# Designing a minibinder against a fungal thioesterase domain-containing protein

How can a small helical protein grip a surface where oily side chains lie beside charges of both signs? It must cover the nonpolar groups without stranding the polar ones. That was the problem posed by this largely helical site on a thioesterase domain-containing protein from Teratosphaeriaceae. The structures and outcomes here were all computed, with a prediction rather than an assay deciding each verdict.

Target sequence: MSAAKGYRPPAGFLDLSPEDRIRMTLTNGGDSHFYSRFLKQCKLESVKSLGPKSTTVTFRCKADPYYSNFSGNLHGGMQSAIFDMLTSIAMQAIGKKDFWVNGGVSRVLNVSYLRPAPEGIEMLVECEVVHMGKTLALLQGRMKRADDGAIISTCEHNKVAVPAKPGFKL

Starting binder, 66 residues: SEKMKKLLDILGKVIDTIKNAKGNIDKKKLKKLFHQVLDIAEEAIDDDDRKLAGAIAELISEARAQ

Modelled complex:
Amino acid sequence: MSAAKGYRPPAGFLDLSPEDRIRMTLTNGGDSHFYSRFLKQCKLESVKSLGPKSTTVTFRCKADPYYSNFSGNLHGGMQSAIFDMLTSIAMQAIGKKDFWVNGGVSRVLNVSYLRPAPEGIEMLVECEVVHMGKTLALLQGRMKRADDGAIISTCEHNKVAVPAKPGFKL
Amino acid sequence: SEKMKKLLDILGKVIDTIKNAKGNIDKKKLKKLFHQVLDIAEEAIDDDDRKLAGAIAELISEARAQ
């Protein structure tokens, strides 16, 4: 999820637990059909804090056949979009005023595709917030088959913080 | 829909909780209602159900912050 024009969390968002922030974000989804279809079936599996600015967030989701390539596997481009969305949402586990509230923008998204994801399977997408600084965030992701844990793909995601637009109340 | 009915019932409970607060909102009850809304949202397929769930969740979040 890149910085969306006009995005602003509701009042009280920062008072929510990390789990509640992520579940609310999944419920409200993106503001486009592209993201909302996938996010509707994503569920939060777990949040594991590793430090004040480091956490691992795991999502459970399905390889929706809508996004299949012609071989019946989850399209690699969609895997990249899933990583973009879910690693960005994982930053919401670290709730701090005026700190990445708009999600910043992606500078680099590297994805390695290691195994096919047959349509219809359940997947676990493990998203690690490795570092969130004032201007730079490093996120990592692993997409795994839920039944046996085999790795489908991995990512490294570098984001740059974007200042909130003037006039926004946060 | 059945989920819509559940969400409207929860909305009524949220509104009652806010109206009966007399300056001291029962944040424990709002937290319980918030989780119920999120649980329903996770099982909802219909866009209208999810929109209502999201709206109720936002209302609860705002009420808890005062």

The binder met the target with two helices. Its second helix lay against target L16, D20, R23, M24 and T27 and reached K43. Its third helix ran from target K40 and L26, past N28, to the loop holding P10 and A11. Each candidate was made from the running best and compared with it.

## 1. F34L

Replacing F34 with leucine gave a far poorer predicted binder. In the second helix, the phenylalanine ring had rested against target L16, D20 and M24, whereas the variant could not be placed on the target with confidence. Leucine is also hydrophobic, but it is smaller and branched, so the broad, flat ring may have been what suited this patch. The starting design remained the running best.

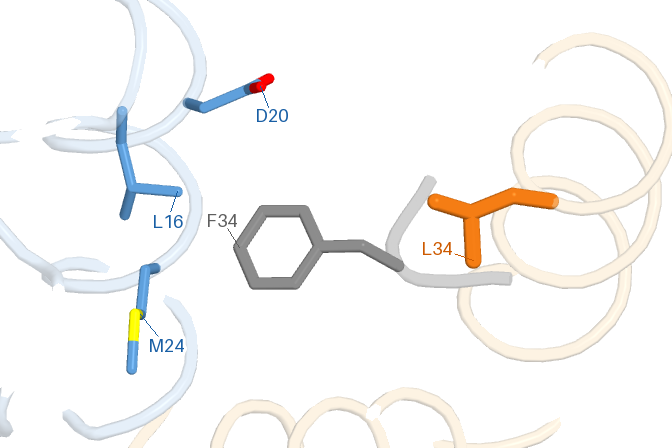
F34L laid onto the earlier pose, with the old side chain in gray, the new one in orange and target L16, D20 and M24 in blue. Here and below, any dashes link polar atoms that lie close in one sampled model; the text counts only contacts that most of the models share.

## 2. E42K

The charge reversal E42K was predicted to diminish binding sharply and was discarded. Binder E42, in the second helix, had formed a salt bridge with target R23. With lysine there, no reliable complex emerged. The change both removed an attraction and introduced a positive charge near the arginine, and this candidate alone could not separate those effects.

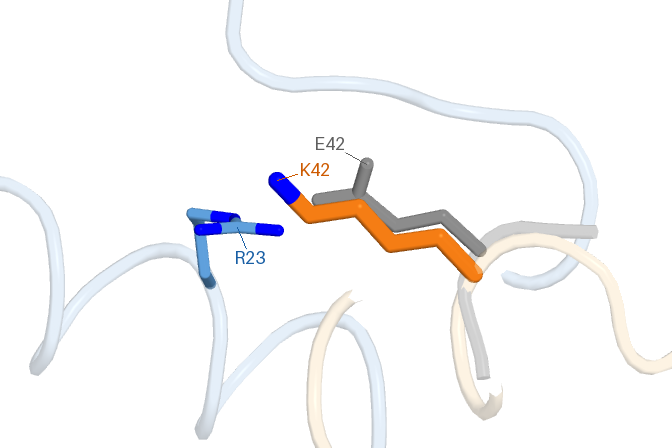
E42K laid onto the earlier pose, beside target R23.

## 3. I45Q

I45Q outperformed the starting design in silico and became the running best. Position 45, in the loop between the two helices, only grazed target K40 with either side chain. Elsewhere, the backbone of binder G54 gained a hydrogen bond to target N28. A polar glutamine may suit a loop better than isoleucine, but its own contacts did not explain the gain.

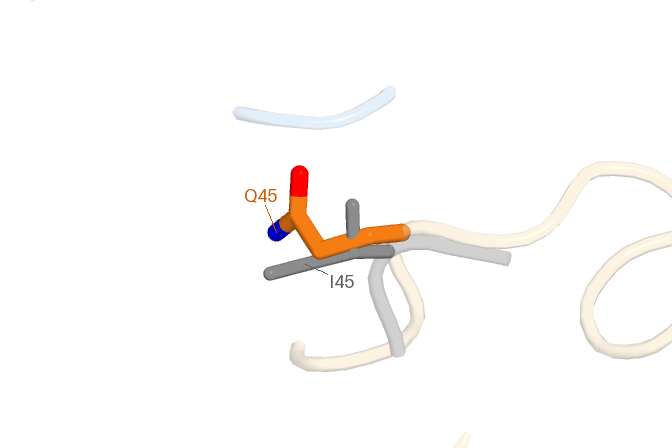
Close-up of I45Q, with no target residue near enough to be drawn.

## 4. K29G, E58N and S61A

Together, K29G, E58N and S61A ranked higher, and all three were carried forward. Binder position 29 had no lasting target contact before or after. In the third helix, N58 did what the glutamate had done, touching target P10 and M24 and hydrogen bonding to N28, but without a charge. Binder S61 had hydrogen bonded to the backbone of target A11, while alanine merely brushed P10, A11, G12 and M24.

The bond from binder G54 to target N28 also disappeared, so a design could shed hydrogen bonds and still improve. No single change could be credited.

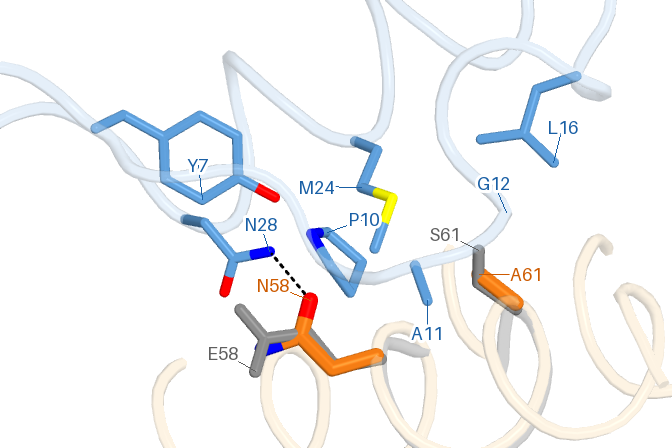
E58N and S61A among target residues including P10, A11, G12, M24 and N28.

## 5. R50E

R50E underperformed badly in silico and was dropped. From the third helix, binder R50 had hydrogen bonded to the backbone of target L26 and leaned against K40. The glutamate variant had no dependable predicted placement. Arginine can donate hydrogen bonds to a backbone carbonyl, which the shorter, negative glutamate cannot, and that probably mattered more than any attraction to the nearby lysine.

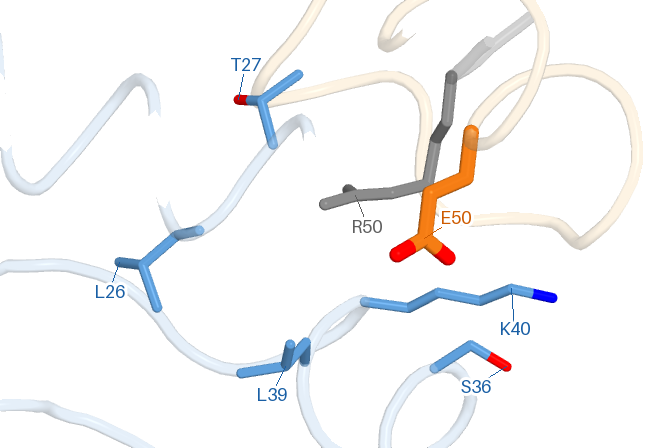
R50E laid onto the earlier pose, near target L26, T27, L39 and K40.

## 6. H35E

With H35E, the design ranked much lower, leaving the running best unchanged. The histidine in the second helix had hydrogen bonded to target D20, whereas glutamate brought a negative charge close to that aspartate. Losing the bond and adding repulsion probably both hurt. A new salt bridge from binder K31 to target D20 did not compensate, nor did the return of the bond between binder G54 and target N28.

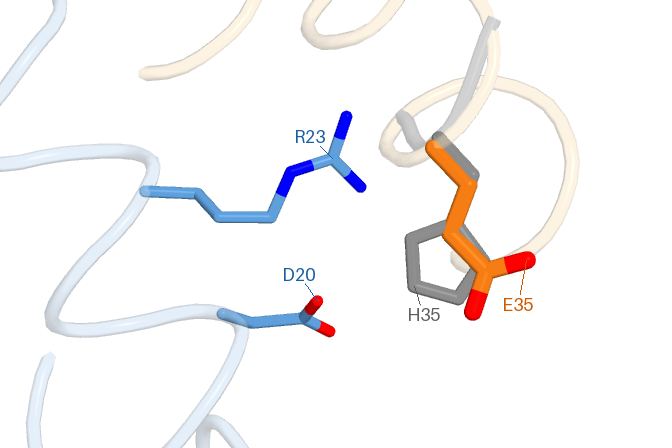
H35E beside target D20 and R23.

## 7. E43A, D47E and G54S

The combination of E43A, D47E and G54S made a poorer predicted binder, and none was kept. Alanine at the end of the second helix gave up the salt bridge to target K43. In the third helix, lengthening D47 to glutamate traded its salt bridge with target K40 for slight contact with G30 and K40. Binder G54 had skimmed target T27 and N28, and serine added a hydrogen bond to N28. The lost ion pairs may have outweighed that bond, but the changes were not separated.

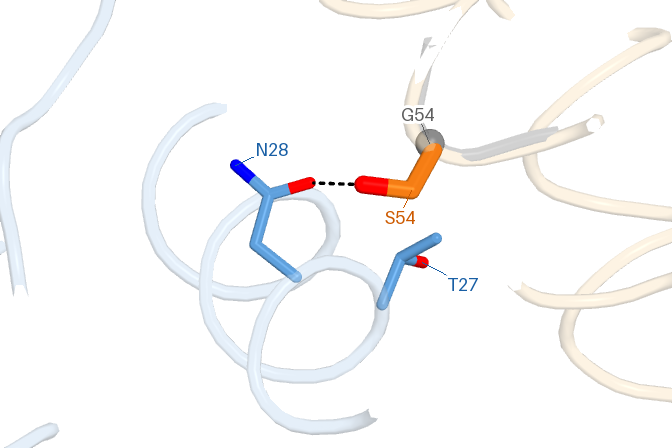
G54S next to target T27 and N28.

## 8. H35F

H35F was predicted to be very harmful and was set aside. Phenylalanine still lay against target D20, but could not make histidine's hydrogen bond. Since both an acid and a nonpolar ring had fared badly here, the aspartate seemed to need a hydrogen-bond donor opposite it.

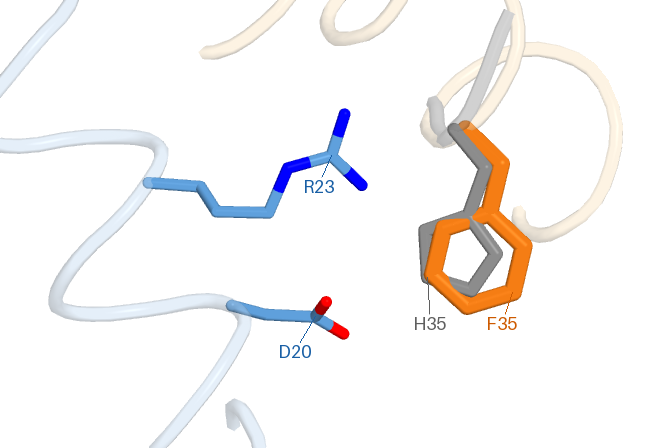
H35F facing target D20 and R23.

## 9. L38Y

Tyrosine in place of L38 ranked far lower and was not retained. Both side chains rested against target R23 from the second helix, but the surrounding contacts shifted. Binder F34 lost target L16, binder D39 lost its salt bridge to target R23, and binder A41 lost target T27, while binder E42 gained contact with target K43. The larger ring probably pushed the helix out of its close fit.

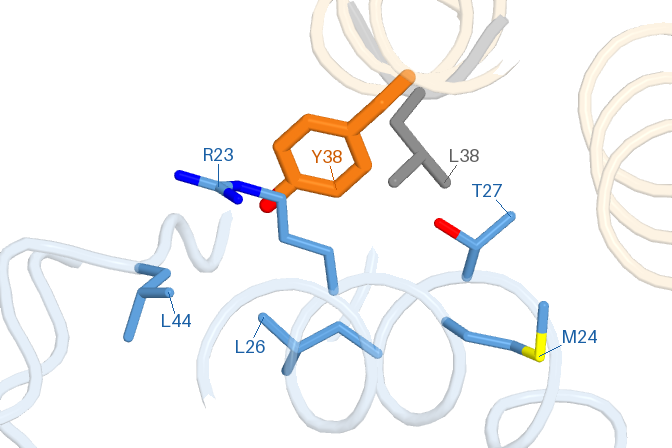
L38Y among target R23, M24, L26, T27 and L44.

## 10. L38S

L38S also gave a much poorer predicted binder and was discarded. The modelled binder adopted a different pose, in which serine touched and hydrogen bonded to target H131 instead of lying along R23. An arginine's long carbon chain offers a nonpolar surface, which a small, polar serine would cover poorly. Together with the tyrosine result, this suggested a need for a medium-sized hydrophobic side chain.

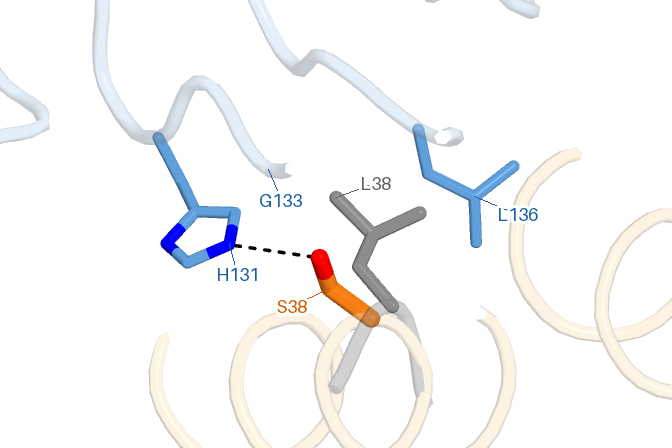
L38S with the old binder laid onto the new pose, near target H131, G133 and L136.

## 11. E42S

E42S was predicted to be harmless, ranking about level with the running best, which stayed in place. The salt bridge to target R23 gave way to glancing contacts with R23, K40 and K43, and the backbone of binder L38 gained a hydrogen bond to that arginine. The bridge therefore appeared dispensable. The earlier cost of E42K more likely came from putting a long, positive side chain among the target's basic residues.

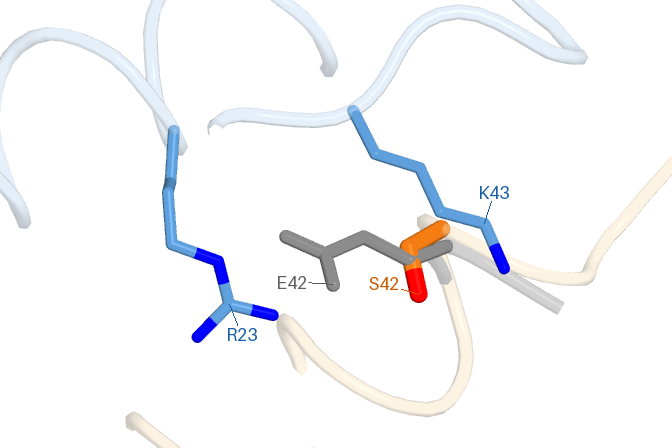
E42S near target R23 and K43.

## 12. A53L

Enlarging A53 to leucine was predicted to diminish binding, so alanine stayed. In the third helix, the alanine had lightly touched target T27, while leucine made no persistent target contact. The extra bulk may have disturbed the binder's own packing, though the contacts left the cause unclear.

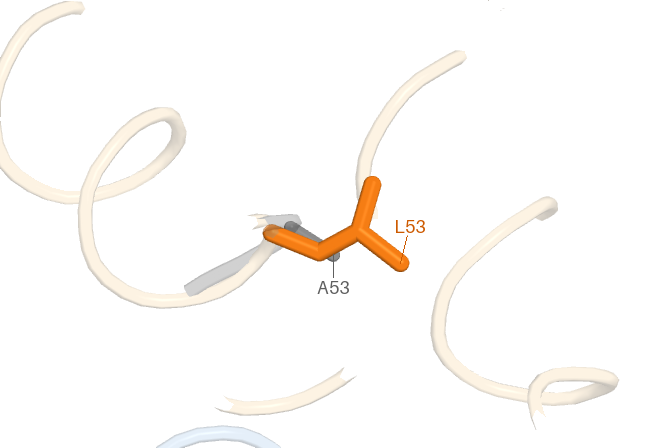
Close-up of A53L, with no target residue within drawing range.

## 13. E43K

E43K ranked neither appreciably higher nor lower and was not adopted. The binder's glutamate had paired with target K43, and the new lysine had no stable contact with the target. A flexible side chain at the interface edge can probably turn away into solvent. This tolerance made E43A a less likely culprit in candidate 7.

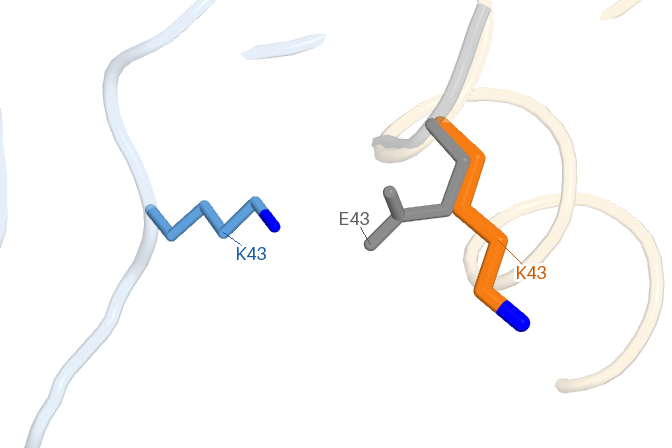
E43K opposite target K43.

## 14. E43D

Shortening E43 to aspartate made little difference in silico, and the running best stood. Aspartate preserved the salt bridge to target K43. Keeping the bridge and removing it had now given similar outcomes, suggesting that this ion pair contributed little.

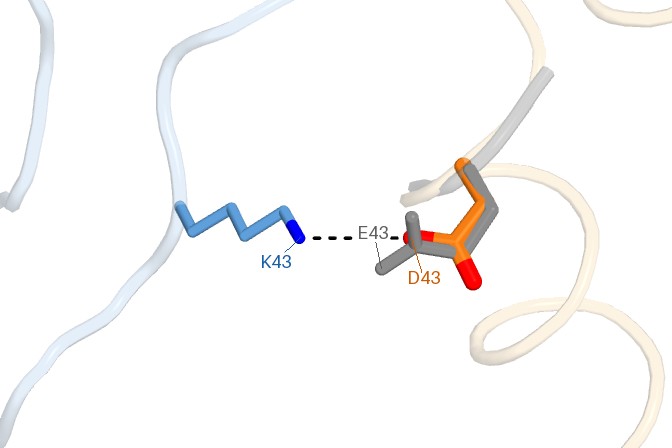
E43D alongside target K43.

## 15. F34P

The F34P candidate underperformed in silico and was not kept. Of the phenylalanine's target partners, proline retained L16 but lost D20 and M24. Binder H35 and the L38 backbone gained hydrogen bonds to target R23, and binder L38 reached target D20. Meanwhile, binder R50 lost its bond to target L26, and binder N58 left target M24.

Proline covers less surface and can distort a helix, which may account for the rearrangement. The contacts did not explain why it cost less than leucine had.

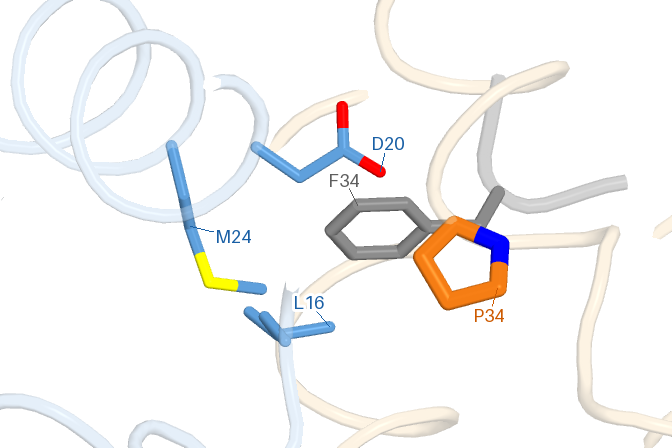
F34P against target L16, D20 and M24.

## 16. A57L

A57L was predicted to boost binding and became the running best. From the third helix, alanine had scarcely reached target M24, whereas leucine settled against both M24 and T27. Binder N58 lost contact with target M24, and binder E62 with target A11, but covering the methionine and threonine apparently more than repaid this. The same substitution had hurt at position 53, where it gained no target surface.

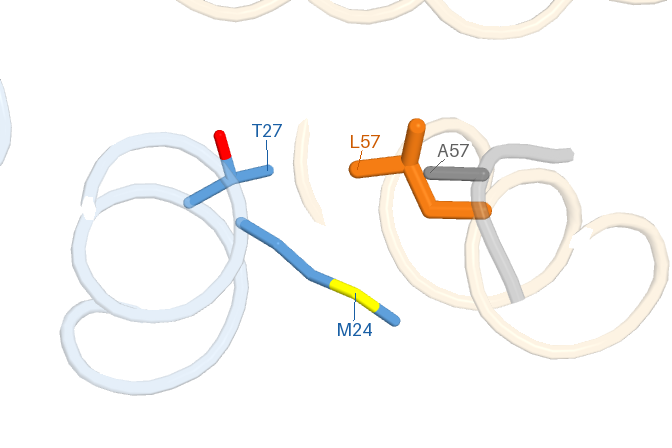
A57L against target M24 and T27.

## What this target wants from a binder

The overall best design carried K29G, I45Q, A57L, E58N and S61A. It ranked far higher than the start and had a confidently predicted interface.

Final binder: SEKMKKLLDILGKVIDTIKNAKGNIDKKGLKKLFHQVLDIAEEAQDDDDRKLAGAILNLIAEARAQ

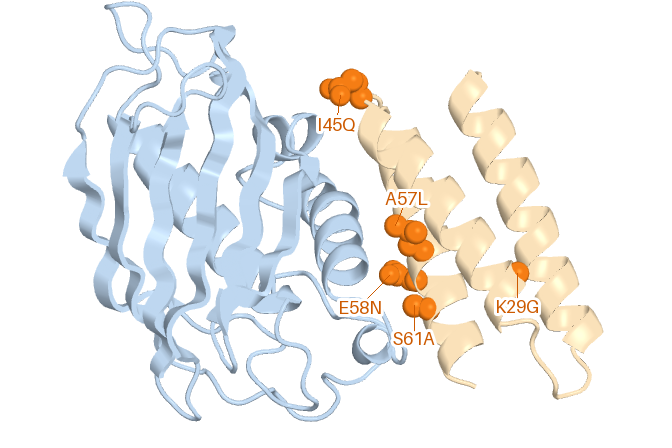
The final complex, with the target in pale blue, the binder in pale orange and side chains that differ from the start as orange spheres.

The predictions favored well-fitted nonpolar side chains at the center: binder F34 over target L16, D20 and M24, binder L38 along target R23, and binder L57 against target M24 and T27. They also favored two hydrogen-bond donors, binder H35 for target D20 and binder R50 for the backbone of target L26.

Salt bridges were less clearly needed. Binder position 42 accepted a small neutral residue, and position 43 accepted either charge. The bridges from binder D39 to target R23 and from binder D47 to target K40 remained in the final model but were never tested alone. Binder Q45 was favored over isoleucine and ended with a backbone hydrogen bond to target K40, while binder G29, N58 and A61 were supported only as a group.

The predictions argued against replacing the ring at binder position 34 with leucine or proline, making position 38 bulky or small and polar, removing the donors at 35 and 50, placing lysine at 42, or adding bulk at 53, where it found no target surface to cover.